Mutating an antibody Fv against a YbjN domain-containing protein from Cytophagales

The binder covered a face of the target built from β-strands, a neighbouring helix and several loops, where exposed aromatic side chains lay among acidic and basic ones. Every structure and binding change described here was a computational prediction, and none was measured.

Target sequence: MIQEYVESVGLTKKDTYNAETDSWNWKRGSASIEVFIADGKNNREYLCIYSPLMKIPAKEEFSFYRHLLELNYSKLGLKLAIRSSSEFVYAVSERDINGMDYNELSVCIKDLEWWADKLDDELQELFPH

Starting Fv: VH: QVQLVQSGAEVKKPGASVKVSCKASGYDTDSSQFHWVRQAPGQRPEWMGWINLTQGDTKYSQKFQDRVNLTRDTSASTVFMELINLRFEDTAIYYCIRPDVQGPWGQGTLVTVSS VL: EIVLTQSPLSLPVTLGQPASISCRSSQDYDLDWLLKRINWFQQRPGQSPRRLIYKGKKRDSGVPDRFSGSGSGTDFTLRISRVEAEDIGVYYCMQVFLLEWTFGQGTRLEIK

Heavy- and light-chain residues carry the prefixes H: and L:, target residues have none, and numbering is sequential along each chain. At the start, the heavy chain lay mainly against Lys14, Asp15, Tyr17 and Lys27. The light chain covered Phe36 and Tyr50 and formed salt bridges with Glu20, Asp22 and Glu34. Each mutant was made from, and compared with, the best design so far.

H:S32D/H:T54K replaced a serine that hydrogen-bonded to Lys14 and Asp15, and a threonine that grazed both. The mutant ranked far worse, and no reliable binding pose emerged. An aspartate so close to Asp15 may have been repelled, although the lysine could also have contributed.

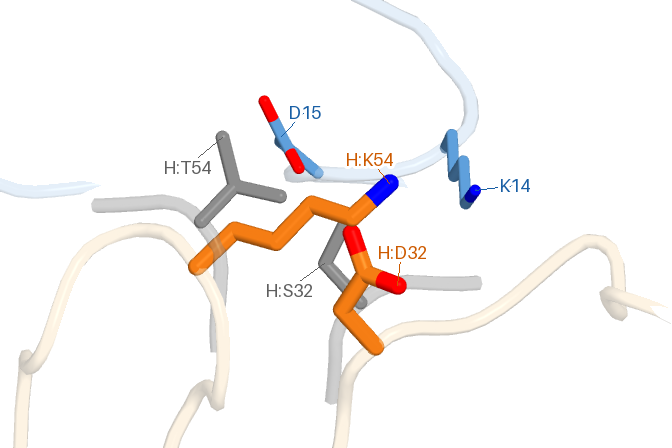
H:S32D/H:T54K near Lys14 and Asp15, with old side chains gray, new ones orange and target residues blue. Dashes in these pictures mark polar contacts in a single prediction; only those that persist from model to model count as bonds in the text.

In H:Q33R/H:D57L, the original glutamine hydrogen-bonded to the Tyr17 backbone and the aspartate rested against Lys27. The pair was predicted to be severely damaging and left the pose uncertain. Arginine may have been too long for that hydrogen bond, while leucine removed a negative charge beside a lysine.

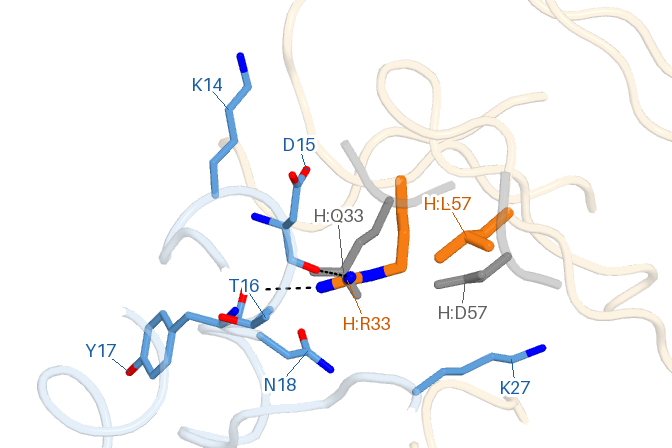
H:Q33R/H:D57L with Asp15, Tyr17, Asn18 and Lys27.

H:T54R/L:L98V changed the threonine near Asp15 and a CDR-L3 leucine that packed against Glu34, Tyr50, Pro52 and Tyr90. It scored level with the start and was not retained. The arginine formed a salt bridge with Asp15, but H:Ser32 and H:Gln55 lost their hydrogen bonds to that residue. Valine preserved the backbone hydrogen bond to Glu34 and touched the target's Ser32, yet fell short of both tyrosines. Gains and losses probably cancelled.

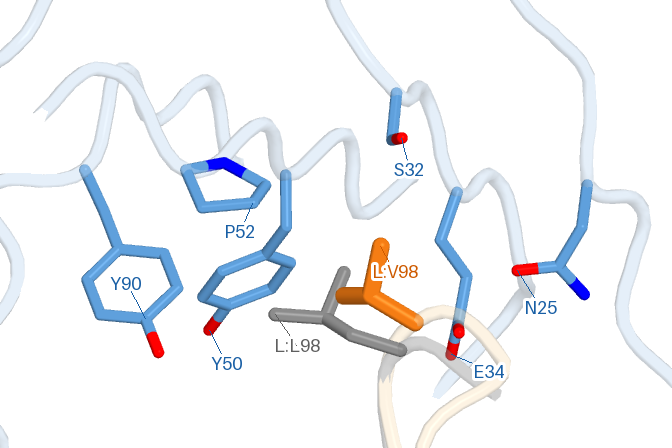
L:L98V among Glu34, Tyr50, Pro52 and Tyr90.

H:T54K/H:D57Q/L:K55H altered the same threonine, the aspartate beside Lys27, and a lysine that bonded to the Ala19 backbone and paired with Asp22. It scored far below the start, with no dependable pose. Histidine, shorter and mostly uncharged, would be a poor partner for Asp22, but its effect was not isolated.

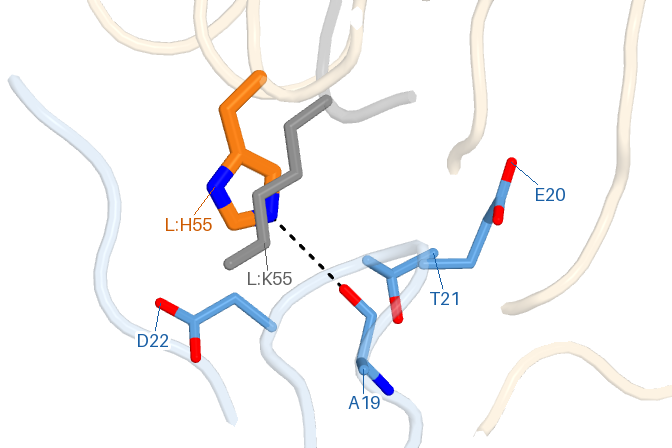
L:K55H beside Ala19, Glu20, Thr21 and Asp22.

H:S31D/L:R37E/L:L99F exchanged a serine at the edge of Lys14, a leucine against Asn25, and an arginine that bridged to Glu34 while lying on Thr21 and Phe36. The ranking was much worse, and the Fv could not be placed with confidence. Reversing the charge opposite Glu34 was a plausible cause.

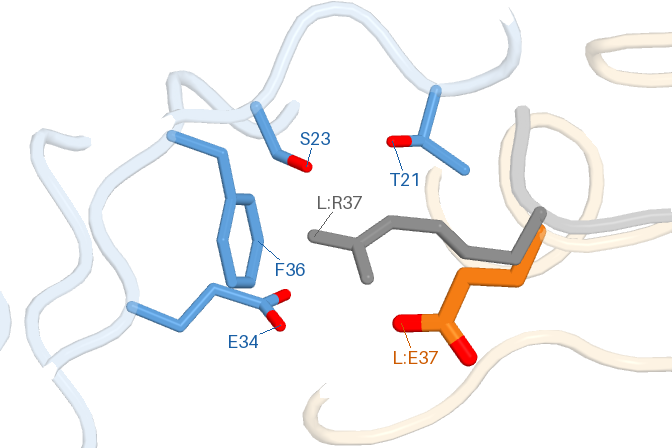
L:R37E, laid onto the earlier design's pose, near Thr21, Glu34 and Phe36.

L:D32R/L:R37Y/L:L99Y revisited those two light-chain sites and added an aspartate whose backbone bonded to that of Asp39. The prediction was strongly damaging, without a trustworthy pose. Tyrosine, like glutamate, could not supply a positive charge to Glu34, though both mutants also put a bulky ring beside Asn25.

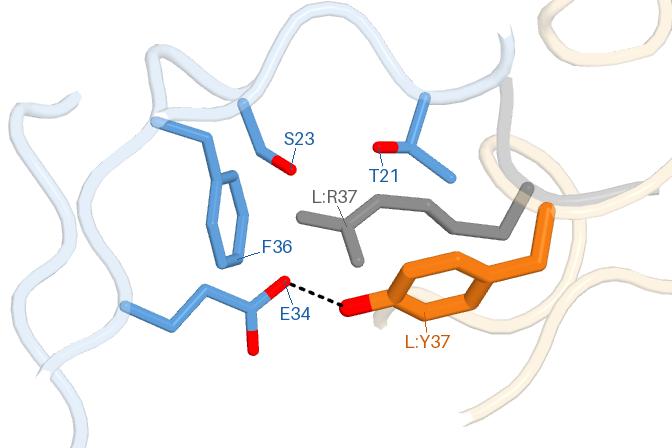
L:R37Y with Thr21, Ser23, Glu34 and Phe36.

H:S32K/L:L31P removed the serine bonded to Lys14 and Asp15, together with a leucine touching Tyr46. This mutant ranked far worse and had no well-defined pose. Since both charges had now fared badly at H:32, the site may have needed a small neutral residue, although proline could equally have distorted CDR-L1.

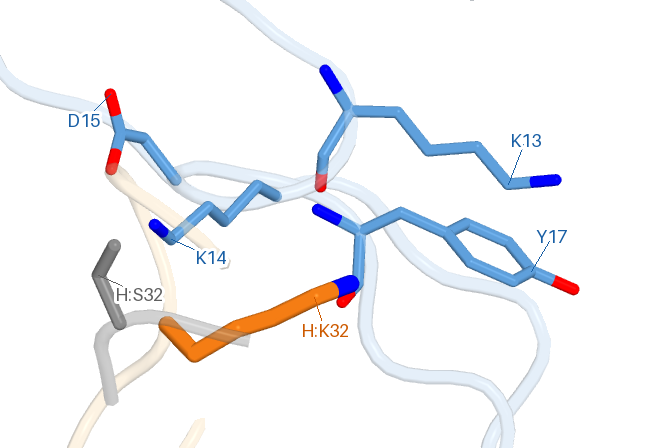
H:S32K, laid onto the earlier design's pose, near Lys14, Asp15 and Tyr17.

H:T54Q/L:Y29D/L:L98Y involved the peripheral threonine, a tyrosine hydrogen-bonded to Tyr50 and Glu94, and the leucine over Pro52. It scored far below the start, and its placement was unreliable. Aspartate would have set a negative charge near Glu94, and the new tyrosine may have crowded the leucine's site.

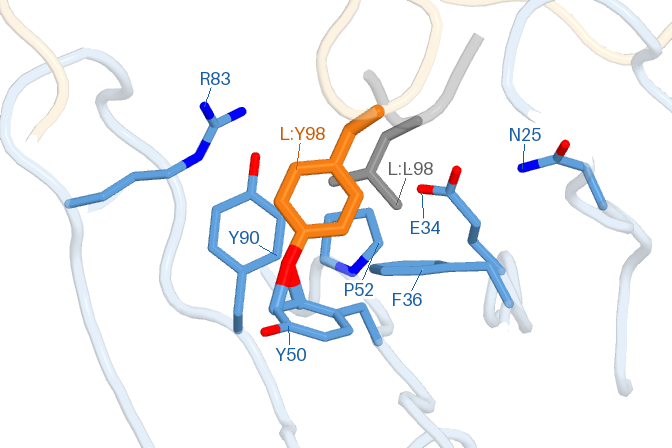
L:L98Y among Glu34, Tyr50, Pro52 and Tyr90.

H:S31M/L:D32E changed the serine skirting Lys14 and the aspartate that paired with the Asp39 backbone. It ranked worse. Methionine found no lasting contact, and the adjacent H:Ser32 lost its backbone bond and packing with Lys14. The glutamate touched Asp39 without the hydrogen bond, so disturbed backbone pairing at either site may explain the decline.

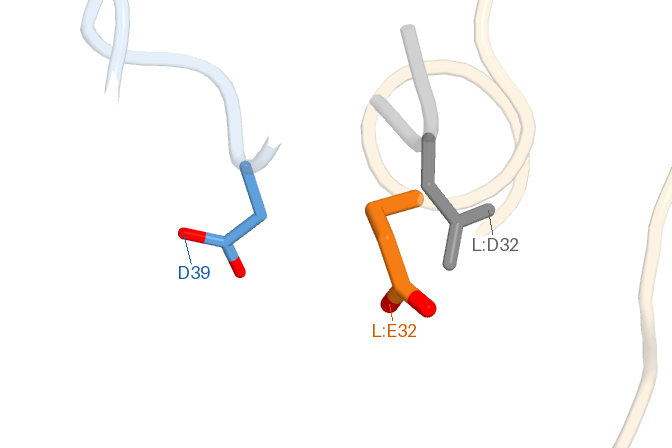
L:D32E next to Asp39.

H:Q33N/H:Q55N/H:P99Q shortened the glutamines bonded to Tyr17 and Asp15 and replaced a proline against Glu20. These mutations were predicted to be highly damaging, and no convincing pose was found. Asparagine keeps the amide but is one carbon shorter, perhaps too short for those bonds.

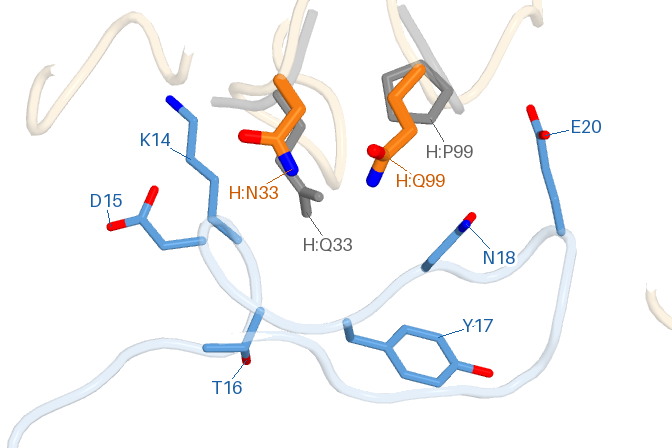
H:Q33N/H:P99Q with Asp15, Tyr17, Asn18 and Glu20.

H:D100S/L:W101R replaced an aspartate with no persistent target contact and a tryptophan that only brushed Glu20. The mutant scored above the start and became the best design so far. The arginine formed a salt bridge with Glu20, while the serine made no steady contact. L:Asn39 also bonded to Glu20 and the H:Thr29 backbone to Lys14, although L:Lys55 released Ala19. Both mutations made the binder more positive, which probably suited this acidic loop.

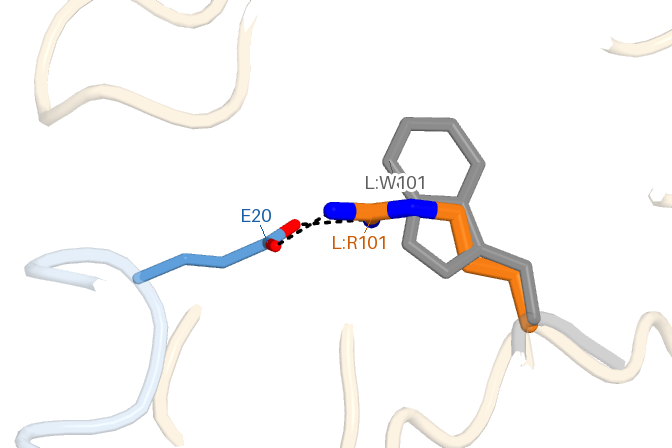
L:W101R beside Glu20.

On this new background, H:D30Y/L:L99S changed an aspartate marginally touching Lys14 and the leucine on Asn25. It ranked far worse. The serine hydrogen-bonded to Asn25 and the tyrosine remained marginal, but H:Thr29 lost its bond to Lys14, and H:Gln33 its contacts with Asp15 and Tyr17. The new polar bond apparently could not offset a loosened CDR-H1 or the missing leucine.

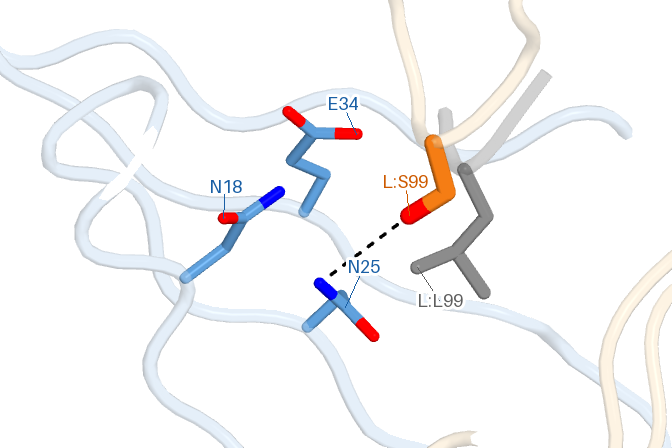
L:L99S with Asn18, Asn25 and Glu34.

H:P99Q/H:G103S/L:L98F altered a proline now only skimming Asn18 and Glu20, a glycine without steady contact, and the leucine on Tyr50, Pro52 and Tyr90. The combination was predicted to be tolerated, with no real gain, and was set aside. Glutamine packed against Asn18, serine bonded to Glu20, and phenylalanine kept the Glu34 backbone bond while covering Tyr50, Ser51 and Pro52. Lost heavy-chain contacts with Lys14 and Lys27 may have balanced these. This tolerance suggested that the asparagines had done the harm in the earlier H:P99Q mutant.

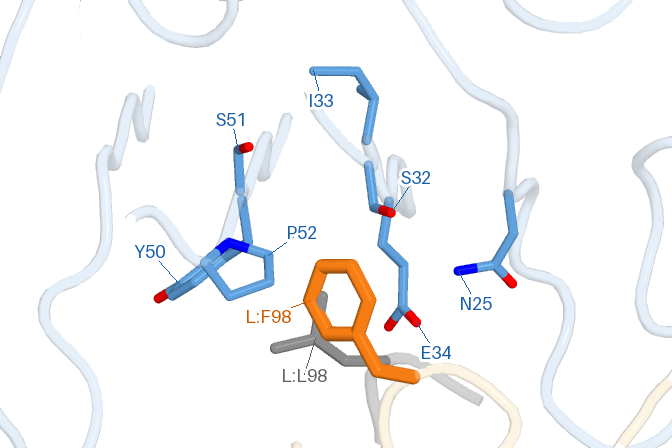
L:L98F among Glu34, Tyr50, Ser51 and Pro52.

L:D30E/L:F97Y modified an aspartate against Lys41 and a phenylalanine spanning Glu34, Phe36, Tyr50 and Arg83. It scored below the best design so far. The glutamate no longer held Lys41. The tyrosine hydrogen-bonded to Arg83 but left Glu34 and Phe36, and L:Leu98 came away from Tyr50, suggesting that the added hydroxyl cost more in packing than it returned.

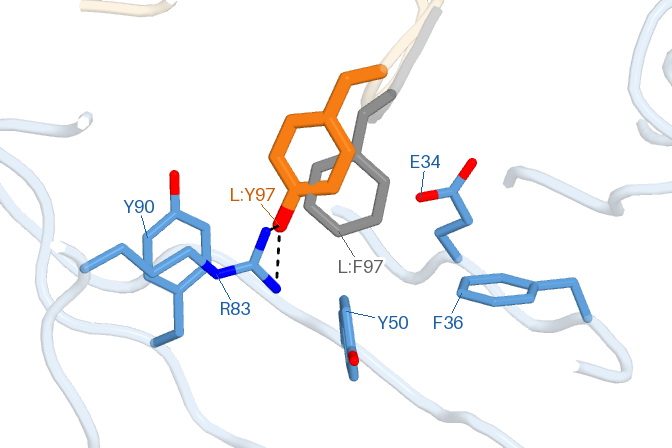
L:F97Y with Glu34, Phe36, Tyr50 and Arg83.

L:D28S/L:D32E/L:W33I replaced an aspartate with no stable contact, another that by now scarcely reached Asp39, and a tryptophan on Phe36 and Ala38. The set was predicted to be advantageous and was carried forward. Isoleucine packed against Phe36 and Tyr50, the glutamate's backbone bonded to Asp39, and the serine made no steady contact. L:Gln27 gained a bond to Ser84 and L:Lys55 regained Ala19, while CDR-L3 lost some packing on Arg83 and Pro52. The smaller hydrophobic residue may have let the loop settle. Because L:D32E had also appeared in a weaker mutant, its value remained uncertain.

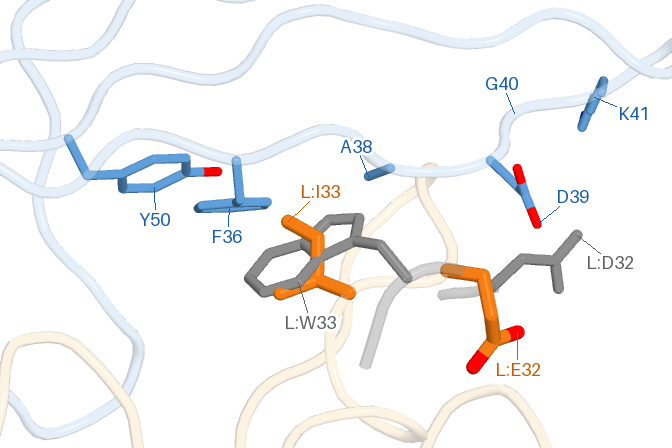
L:W33I/L:D32E near Phe36, Ala38, Asp39 and Tyr50.

The best design overall therefore carried H:D100S/L:D28S/L:D32E/L:W33I/L:W101R. It ranked far better than the start, and its interface was predicted with confidence.

Final Fv: VH: QVQLVQSGAEVKKPGASVKVSCKASGYDTDSSQFHWVRQAPGQRPEWMGWINLTQGDTKYSQKFQDRVNLTRDTSASTVFMELINLRFEDTAIYYCIRPSVQGPWGQGTLVTVSS VL: EIVLTQSPLSLPVTLGQPASISCRSSQSYDLEILLKRINWFQQRPGQSPRRLIYKGKKRDSGVPDRFSGSGSGTDFTLRISRVEAEDIGVYYCMQVFLLERTFGQGTRLEIK

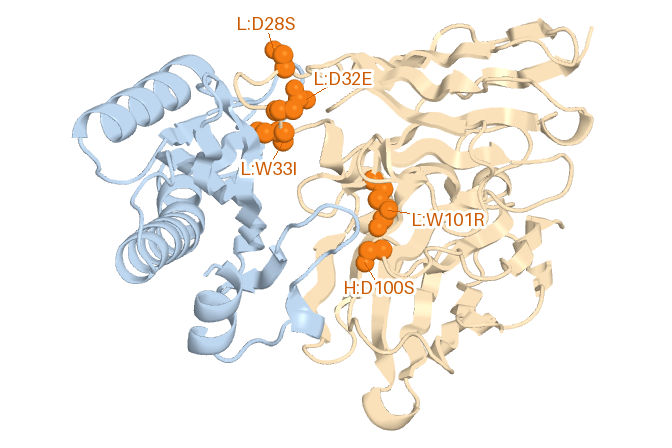
The final complex, with the target pale blue, the binder pale orange and side chains that differ from the start as orange spheres.

Although no mutation was tested alone, the predictions favored positive side chains facing the target's acids: L:Arg37 at Glu34, L:Arg51 and L:Arg101 at Glu20, and L:Lys55 at Asp22. Over Phe36 and Tyr50 they favored hydrophobic packing from L:Ile33, L:Phe97 and L:Leu98, with valine or phenylalanine also tolerated at L:98. Around Lys14, Asp15 and Tyr17 they favored neutral hydrogen bonding from a small H:Ser32 and full-length glutamines at H:33 and H:55. They argued against charging H:32, removing L:Arg37, replacing L:Leu99, placing an acid at L:29, or trading established packing for an extra hydrogen bond.